# Shaping a minibinder against sirohydrochlorin cobaltochelatase

The starting design is a helical minibinder of 90 residues, with its third and fourth helices lying against sirohydrochlorin cobaltochelatase from Sulfolobales.

Target: MLGVLLVLHGSKIPEWKDVGIKYAEYLSKYFSLVEFGFLEFNKPTLSEALSNLLAKGADKIVVVPLLFATGTHFRRDIPRLLGIDNDEKKIRYMGREIEITIADPLGFDEKIGEVLVKRVNETYNKNY

Starting binder: GIEDELLKLFSGSDEGTTELIIKTLVELLKDHFDDPFVEFIAERLLSFLKKGNYKNAATFLTSNFEDEELDEDAMEKIVKKLAKVYEENQ

Modelled complex:
Amino acid sequence: MLGVLLVLHGSKIPEWKDVGIKYAEYLSKYFSLVEFGFLEFNKPTLSEALSNLLAKGADKIVVVPLLFATGTHFRRDIPRLLGIDNDEKKIRYMGREIEITIADPLGFDEKIGEVLVKRVNETYNKNY
Amino acid sequence: GIEDELLKLFSGSDEGTTELIIKTLVELLKDHFDDPFVEFIAERLLSFLKKGNYKNAATFLTSNFEDEELDEDAMEKIVKKLAKVYEENQ
Repeated sequence: MLGVLLVLHGSKIPEWKDVGIKYAEYLSKYFSLVEFGFLEFNKPTLSEALSNLLAKGADKIVVVPLLFATGTHFRRDIPRLLGIDNDEKKIRYMGREIEITIADPLGFDEKIGEVLVKRVNETYNKNY
Repeated sequence: GIEDELLKLFSGSDEGTTELIIKTLVELLKDHFDDPFVEFIAERLLSFLKKGNYKNAATFLTSNFEDEELDEDAMEKIVKKLAKVYEENQ
């Protein structure tokens, strides 16, 4: 069973958490088991979120970073907070073998670019 | 600091002492966290310790708790209790 772990940066500003939760809700339209976890400032942590997926019966995990690029968070913090080595793709949990794969960050994507264009046009049209 | 002290405890413990340290940690964490999380933490720690990956075990534990601003004092108390288990079993 596939479990999706959405990785959010976190913030002391509450509105950022709400945006992240909306992305988790969007993913839930396509995948049966979706949890979100935060790198900093907010709960649940990545390990808490992963443990919830495992308790719900997931045995194949895709970790999806809501991050734009590879950086310290992608290369260091995500594996560290999940308790996996960078080359470790299988762990055991309660007698089950679990496969974990970390997806690439967002990077450049034309669909993200389309949102940026929309925001420029909307803002320009309201103010000029 | 805390990570270095955990590294010392983990690397200096035989199998029996390691089991007592993990059992004590589980009991302390169950007061604060849900069972699926505590079991996940325990199983990942045991996996690292069986491989002799003591630094990874210490880093994993501190990374999950030191990022919470309110838990620094709690983490120090937990480490002190684990150190006591270590000392009593030398």

Every structure and outcome here is a computed prediction, untested by experiment.

On binder helix 3, P36, F37 and F40 lie along the target helix carrying S47 and S51, while E39, E43 and R44 meet the stretch around target Y93. Binder helix 4 reaches target R80 through G83, as well as K43. Each variant is compared with the incumbent, the best design so far.

## 1. R44Q and S63A

Binder R44 forms a salt bridge with target E88, hydrogen-bonds to the G83 backbone and leans on I91. Binder S63 hydrogen-bonds to target R80. Is this pair a neutral change for predicted binding?

Yes, roughly, and the incumbent stays. The variant's placement is uncertain, so contacts cannot explain why losing a charge and a hydroxyl costs so little.

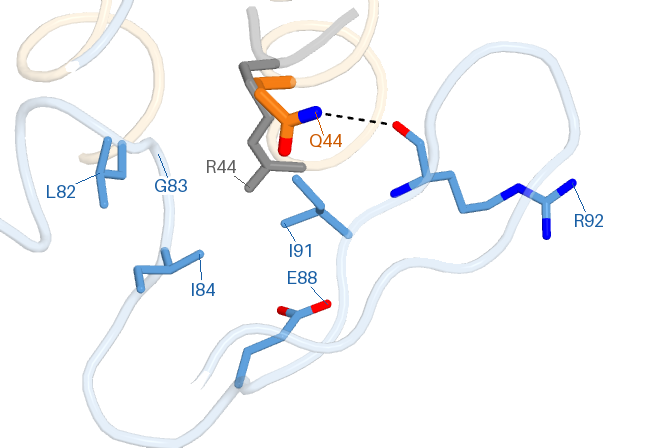
R44Q near target G83, E88 and I91, with the old side chain gray, the new one orange and target residues blue. Dashes in these pictures mark polar contacts in a single prediction; some don't hold up in repeat predictions, and the text doesn't count them.

## 2. E43L

Binder E43 rests against target Y93 and hydrogen-bonds to the M94 backbone. Does leucine make this a better binder?

No, it is predicted to be a worse one, and no reliable pose emerges. Leucine's side chain cannot accept a hydrogen bond, which may leave the target backbone without a partner.

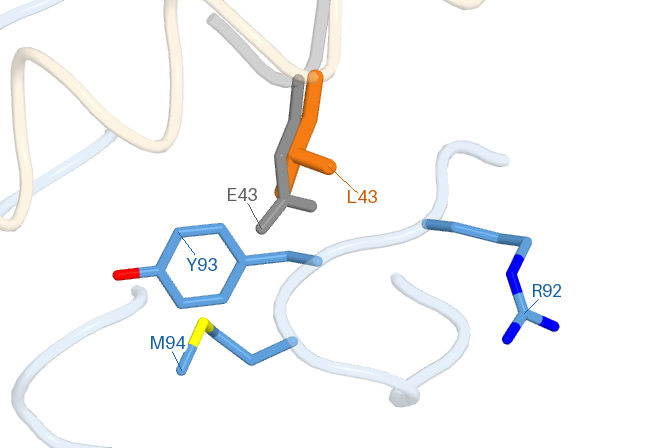
E43L beside target R92, Y93 and M94.

## 3. E43D

Can you tell whether shortening that same glutamate, which touches target Y93 and M94, improves or worsens binding?

Neither; it looks neutral in the model and is not kept. Aspartate preserves both contacts, though binder R44 loses its salt bridge to target E88. The carboxylate seems to matter more than its reach here.

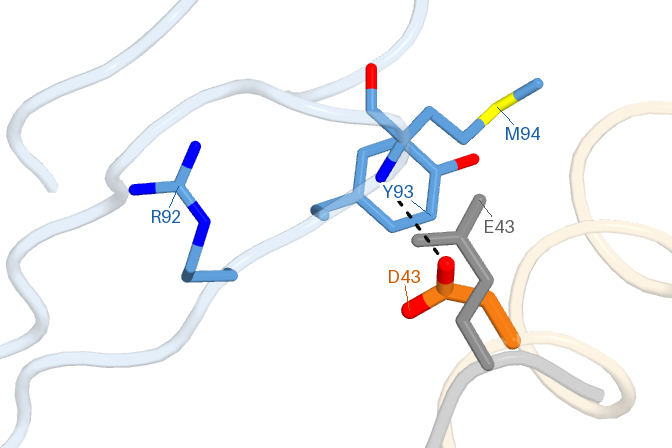
E43D with target R92, Y93 and M94.

## 4. F40S, T59Q and F60W

Binder F40 nestles among target S47, L50, S51, L54 and Y93. Binder T59 grazes target R80, and binder F60 covers target L82 and G83. Is this set neutral?

No, it is predicted to be detrimental, with no dependable pose. Serine probably leaves a largely hydrophobic patch unfilled, but the other mutations may share the blame.

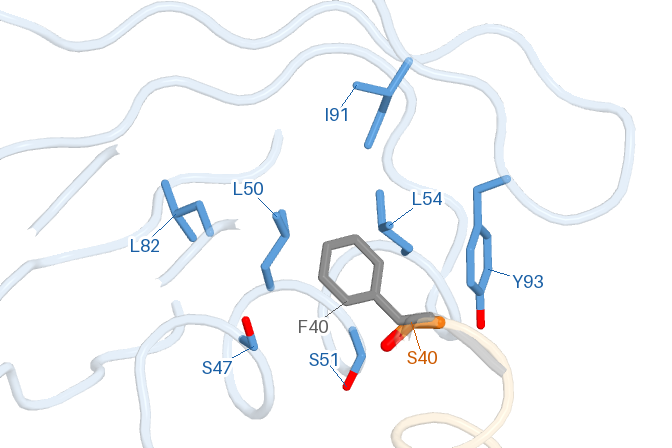
F40S, laid onto the earlier design's pose, among target L50, L54 and Y93.

## 5. E39G and T59E

Binder E39 lies against target M94, and binder T59 brushes target R80. Do these mutations make a better binder?

No, the prediction is worse and the placement unclear. Glycine removes a side chain and tends to weaken helices, which could outweigh any attraction between the new glutamate and target R80.

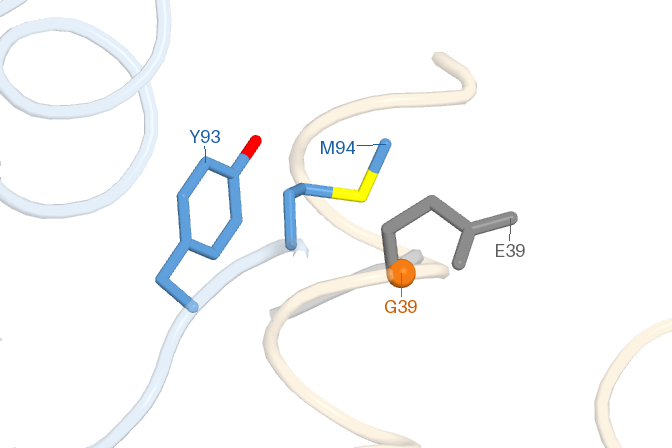
E39G near target Y93 and M94.

## 6. F40I

Binder F40 spans the patch from target S47 to L54 and Y93. Does isoleucine improve or worsen binding?

It worsens predicted binding, and the binder finds no convincing position. Hydrophobicity alone appears insufficient: a smaller, branched side chain probably cannot cover what the flat ring does.

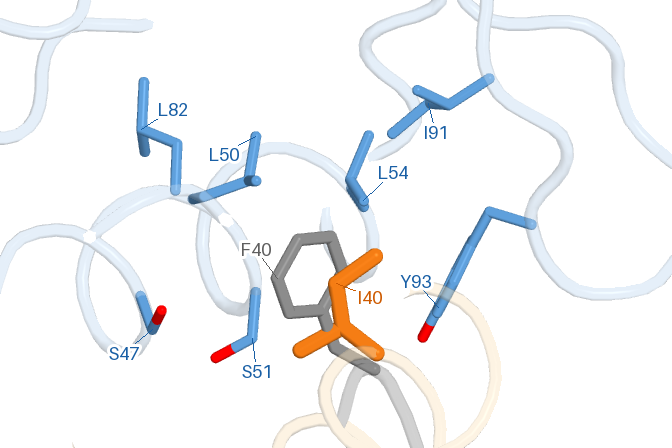
F40I among target S47, L50, L54 and Y93.

## 7. F60M

Binder F60 sits over target L82 and G83. Is methionine a neutral change?

Yes, the computed result is about level, so the incumbent stays. M60 touches only target G83. Binder N53 and N64 gain hydrogen bonds to target D85, K43 and T45, while bonds to target R80 and S47 and a contact with Y93 disappear. The gains and losses may cancel.

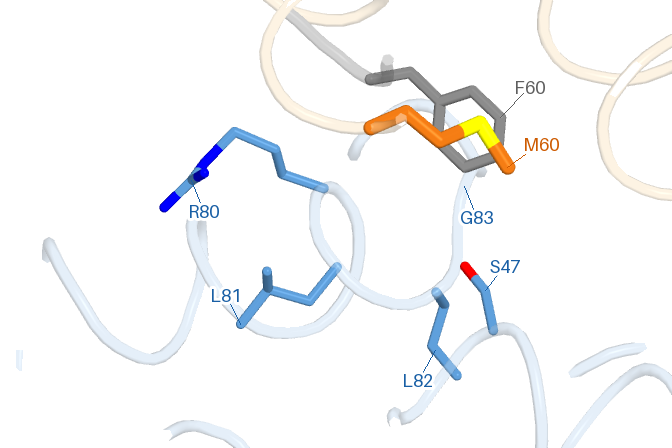
F60M beside target L81, L82 and G83.

## 8. P36V and R44H

Binder P36 touches target S51 and A55, while binder R44 engages target G83, E88 and I91. Does this pair make a better binder?

No, a worse one is expected, and its pose is unresolved. Histidine lacks arginine's reach and dependable charge, though losing the proline could also matter.

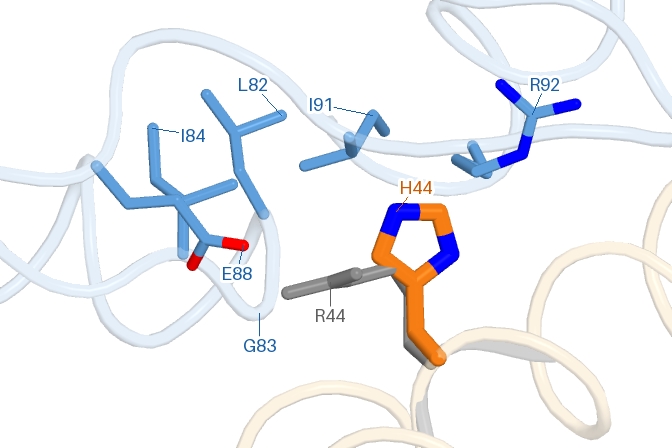
R44H, laid onto the earlier design's pose, near target G83, E88 and I91.

## 9. R44Q

Glutamine now replaces binder R44, the partner of target G83, E88 and I91, with no other change. Does that improve or worsen binding?

It worsens the prediction, leaving no trustworthy pose. Glutamine apparently fails to make up for arginine's contacts. S63A may have offset this in variant 1, but neither structure is firm enough to show how.

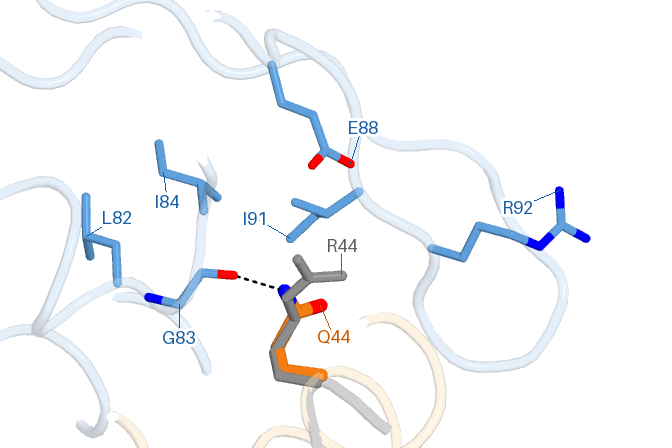
R44Q with target G83, E88, I91 and R92.

## 10. R44N and L82M

Binder R44 again gives up its place beside target G83, E88 and I91. Binder L82, in helix 5, has no consistent target contact. Is this pair neutral?

No, it is predicted to be highly beneficial and becomes the incumbent. N44 keeps the contact with target I91 and hydrogen-bonds to the R92 backbone, while binder M82 stays off the interface. Binder E39, F40 and E43 pick up target Y93, L82 and R92, respectively. Binder F40 leaves target S51 and L54, and binder S63 loses its bond to R80.

A short amide may let helix 3 settle against the target strand, but an indirect contribution from L82M cannot be excluded.

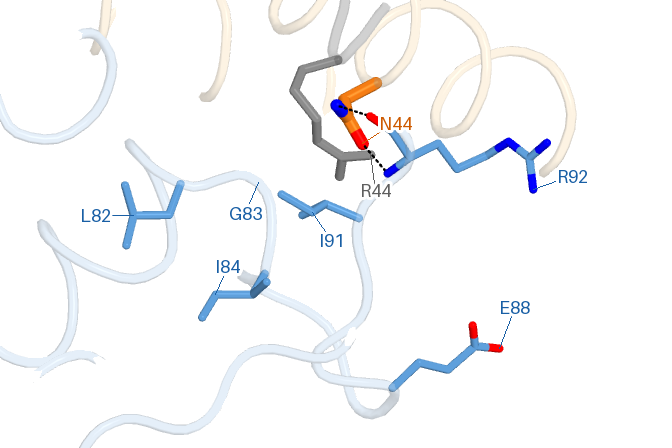
R44N near target E88, I91 and R92.

## 11. F40L, T59D and F60T

Binder F40 now contacts target S47, L50, L82, I91 and Y93. Binder T59 meets target R80, and binder F60 meets L81 and G83. Does this set make a better binder?

No, a far worse one in the model, with no settled pose. Removing both rings plausibly strips away much hydrophobic contact, although the mutations' separate effects are unknown.

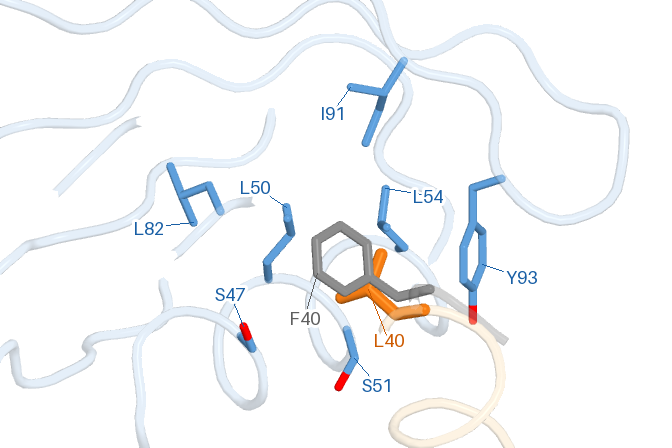
F40L among target L50, L82, I91 and Y93.

## 12. E43D

Binder E43 now touches target R92 and Y93, forms a salt bridge with R92 and hydrogen-bonds to the M94 and G95 backbone. Does aspartate improve or worsen binding here?

It improves predicted binding and is kept. D43 retains the R92 and Y93 contacts and the M94 bond, though not the salt bridge or G95 bond. Binder F40 regains target S51 and L54, binder F37 gains a backbone hydrogen bond with S51, and binder N44 leaves I91.

The shorter acid may let the helix fit both target surfaces at once. It was neutral in variant 3, so its value seems to depend on the surrounding design.

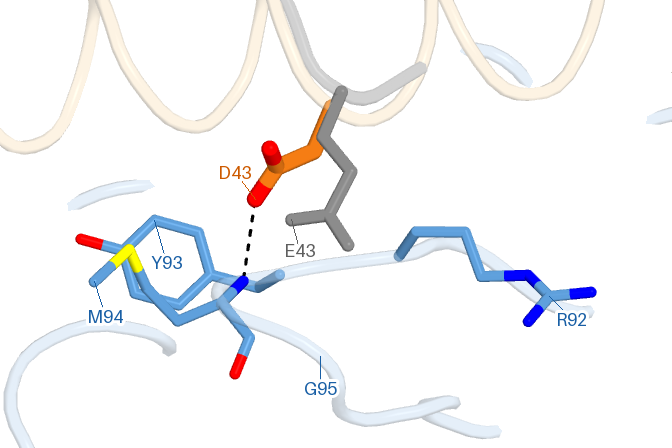
E43D alongside target R92, Y93, M94 and G95.

## 13. D67K

Binder D67 rests against target L81. Is reversing its charge neutral?

No, it is predicted to be beneficial and joins the incumbent. K67 still touches target L81, and adds a hydrogen bond to the L39 backbone and a salt bridge with E40. Binder F37 loses its bond to target S51. Lysine's length and positive charge probably suit this acidic loop.

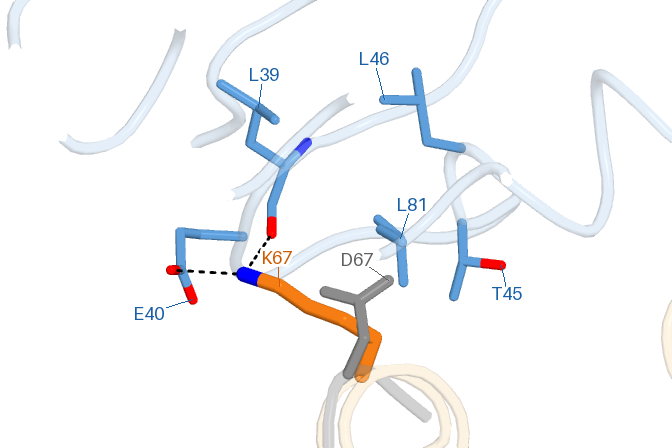
D67K near target L39, E40 and L81.

## 14. N44Q

Binder N44 lies against target R92 and hydrogen-bonds to its backbone. Does a longer amide make a better binder?

No, the modelled binder is worse. Q44 bonds to the backbone of both target G83 and R92 and touches I91. However, binder D43 loses target R92, and binder K51 loses a salt bridge to D85 while also moving away from the like-charged R92. The extra length may disturb its neighbours more than the added bond helps.

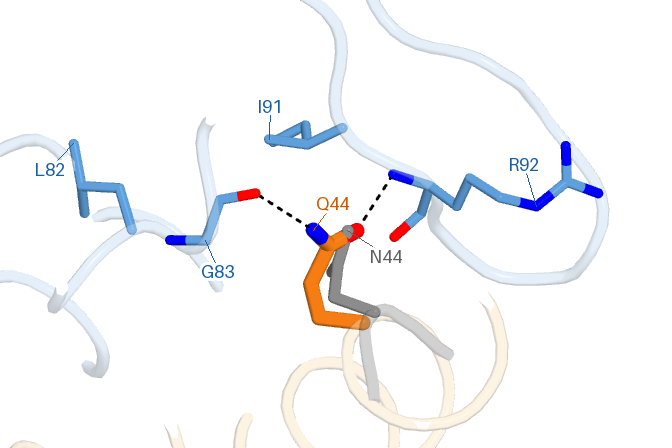
N44Q with target G83, I91 and R92.

## 15. E39I and D43M

Binder E39 hydrogen-bonds to target Y93 and touches Y93 and M94. Binder D43 touches target R92 and Y93 and bonds to the M94 backbone. Does this pair improve or worsen binding?

It greatly worsens the prediction. I39 keeps both contacts without the hydrogen bond, and M43 only skims target R92 and M94. Binder N44 loses target R92 and binder F40 trades Y93 for I91, while binder E68 gains a backbone bond with target K43. As with E43L, the strand edge seems to need polar partners, though neither mutation is isolated here.

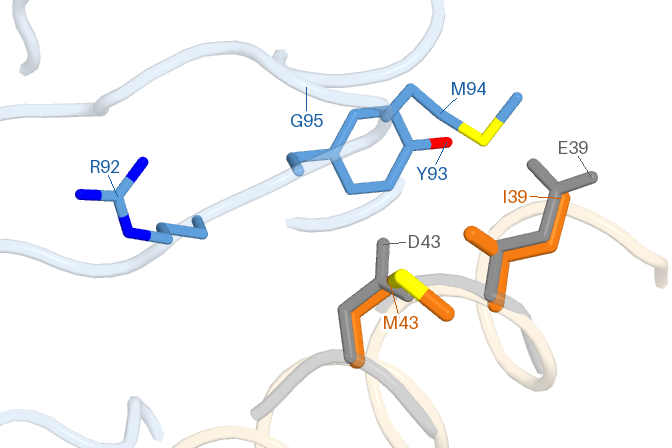
D43M and E39I beside target R92, Y93 and M94.

## 16. N56L

Binder N56 makes no lasting contact with the target. Is leucine neutral here?

No, it is computed to be detrimental. L56 only brushes target D85, and binder S63 loses target L81. A hydrophobic group beside a carboxylate may be unfavorable, but these small changes explain little.

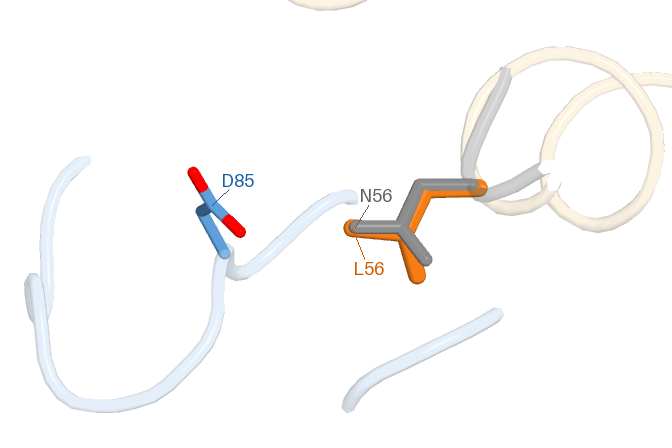
N56L near target D85.

## 17. D43E, F48L and E68R

Binder D43 engages target R92, Y93 and M94, and binder F48 covers target G83. Binder E68 forms a salt bridge with target K43, hydrogen-bonds to T45 and sits close to the like-charged E48. Does this set make a better binder?

No, it is predicted to be far worse and cannot be placed reliably. D43E undoes an earlier gain, F48L removes a ring, and E68R could repel target K43 even while suiting E48. Any of these may contribute.

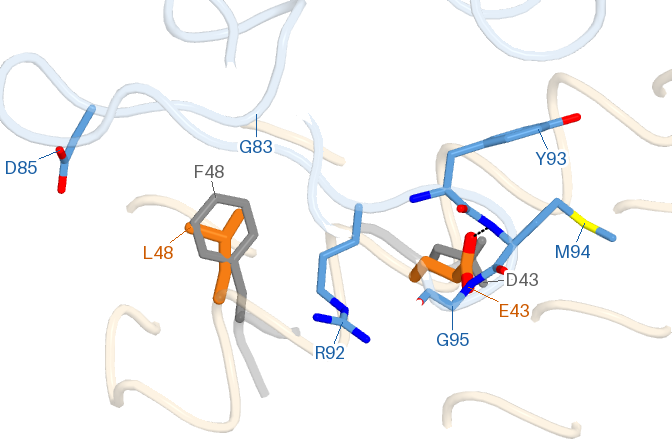
D43E and F48L with target G83, R92, Y93 and M94.

## 18. S47Y, N53K and F60M

Binder S47 lightly touches target R92, and binder N53 just reaches target D85. Binder F60 covers target L81, L82 and G83. Does this set improve or worsen binding?

It improves predicted binding and becomes the incumbent. Y47 lies against target D85 and R92 and hydrogen-bonds to D85 and E88. K53 forms a salt bridge with target D85, which binder F48 now touches too, while M60 contacts only G83. Binder K51 loses its salt bridges to target D85 and E88, along with its unfavorable closeness to R92.

F60M was neutral in an earlier background, so the new partners for the acidic loop are the likelier cause, though neither is tested alone.

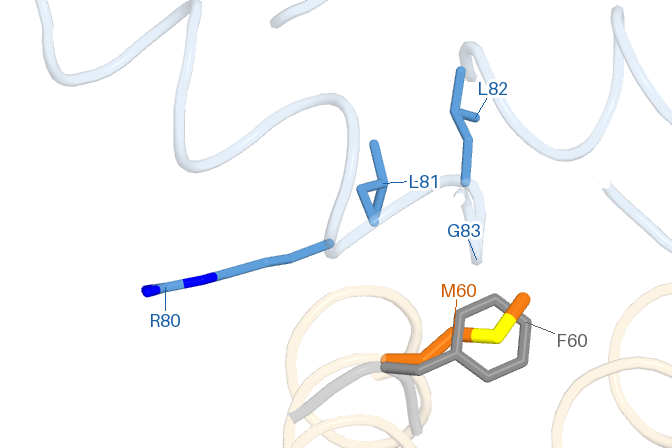
F60M beside target R80, L81, L82 and G83.

## The resulting design

Variant 18 is the best overall, with a confidently modelled interface and far better predicted binding than the start. It carries E43D, R44N, S47Y, N53K, F60M, D67K and L82M.

Final binder: GIEDELLKLFSGSDEGTTELIIKTLVELLKDHFDDPFVEFIADNLLYFLKKGKYKNAATMLTSNFEKEELDEDAMEKIVKKMAKVYEENQ

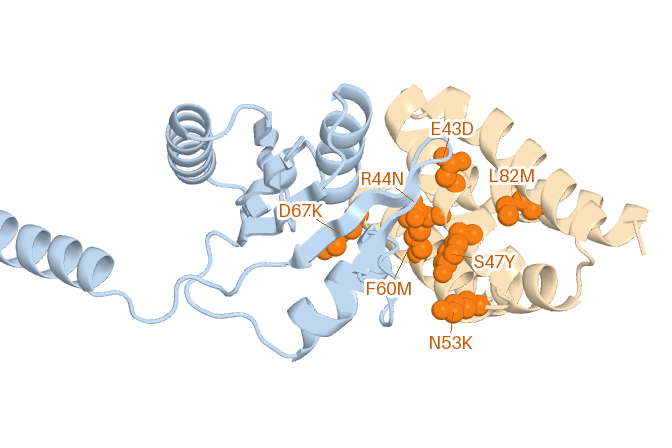
The final complex, with the target pale blue, the binder pale orange and side chains that differ from the start as orange spheres.

## What this target wants

The predictions favor phenylalanine at binder position 40, filling the patch lined by target L50, L54, L82 and Y93, with binder P36 and F37 alongside. Against the target's R92 to M94 stretch, they favor short polar residues that bond to the backbone: aspartate at binder position 43 and asparagine at 44.

At the rim, the favored design offers binder Y47 and K53 to target D85 and E88, and binder E68 to target K43. Lysine is preferred to aspartate at binder position 67, where it reaches the target L39 backbone, although its salt bridge to E40 is absent from the final model. Binder position 60 accepts phenylalanine or methionine over target G83.

The predictions argue against smaller side chains at binder position 40, hydrophobic ones at 43, glutamine at 44 and leucine at 56.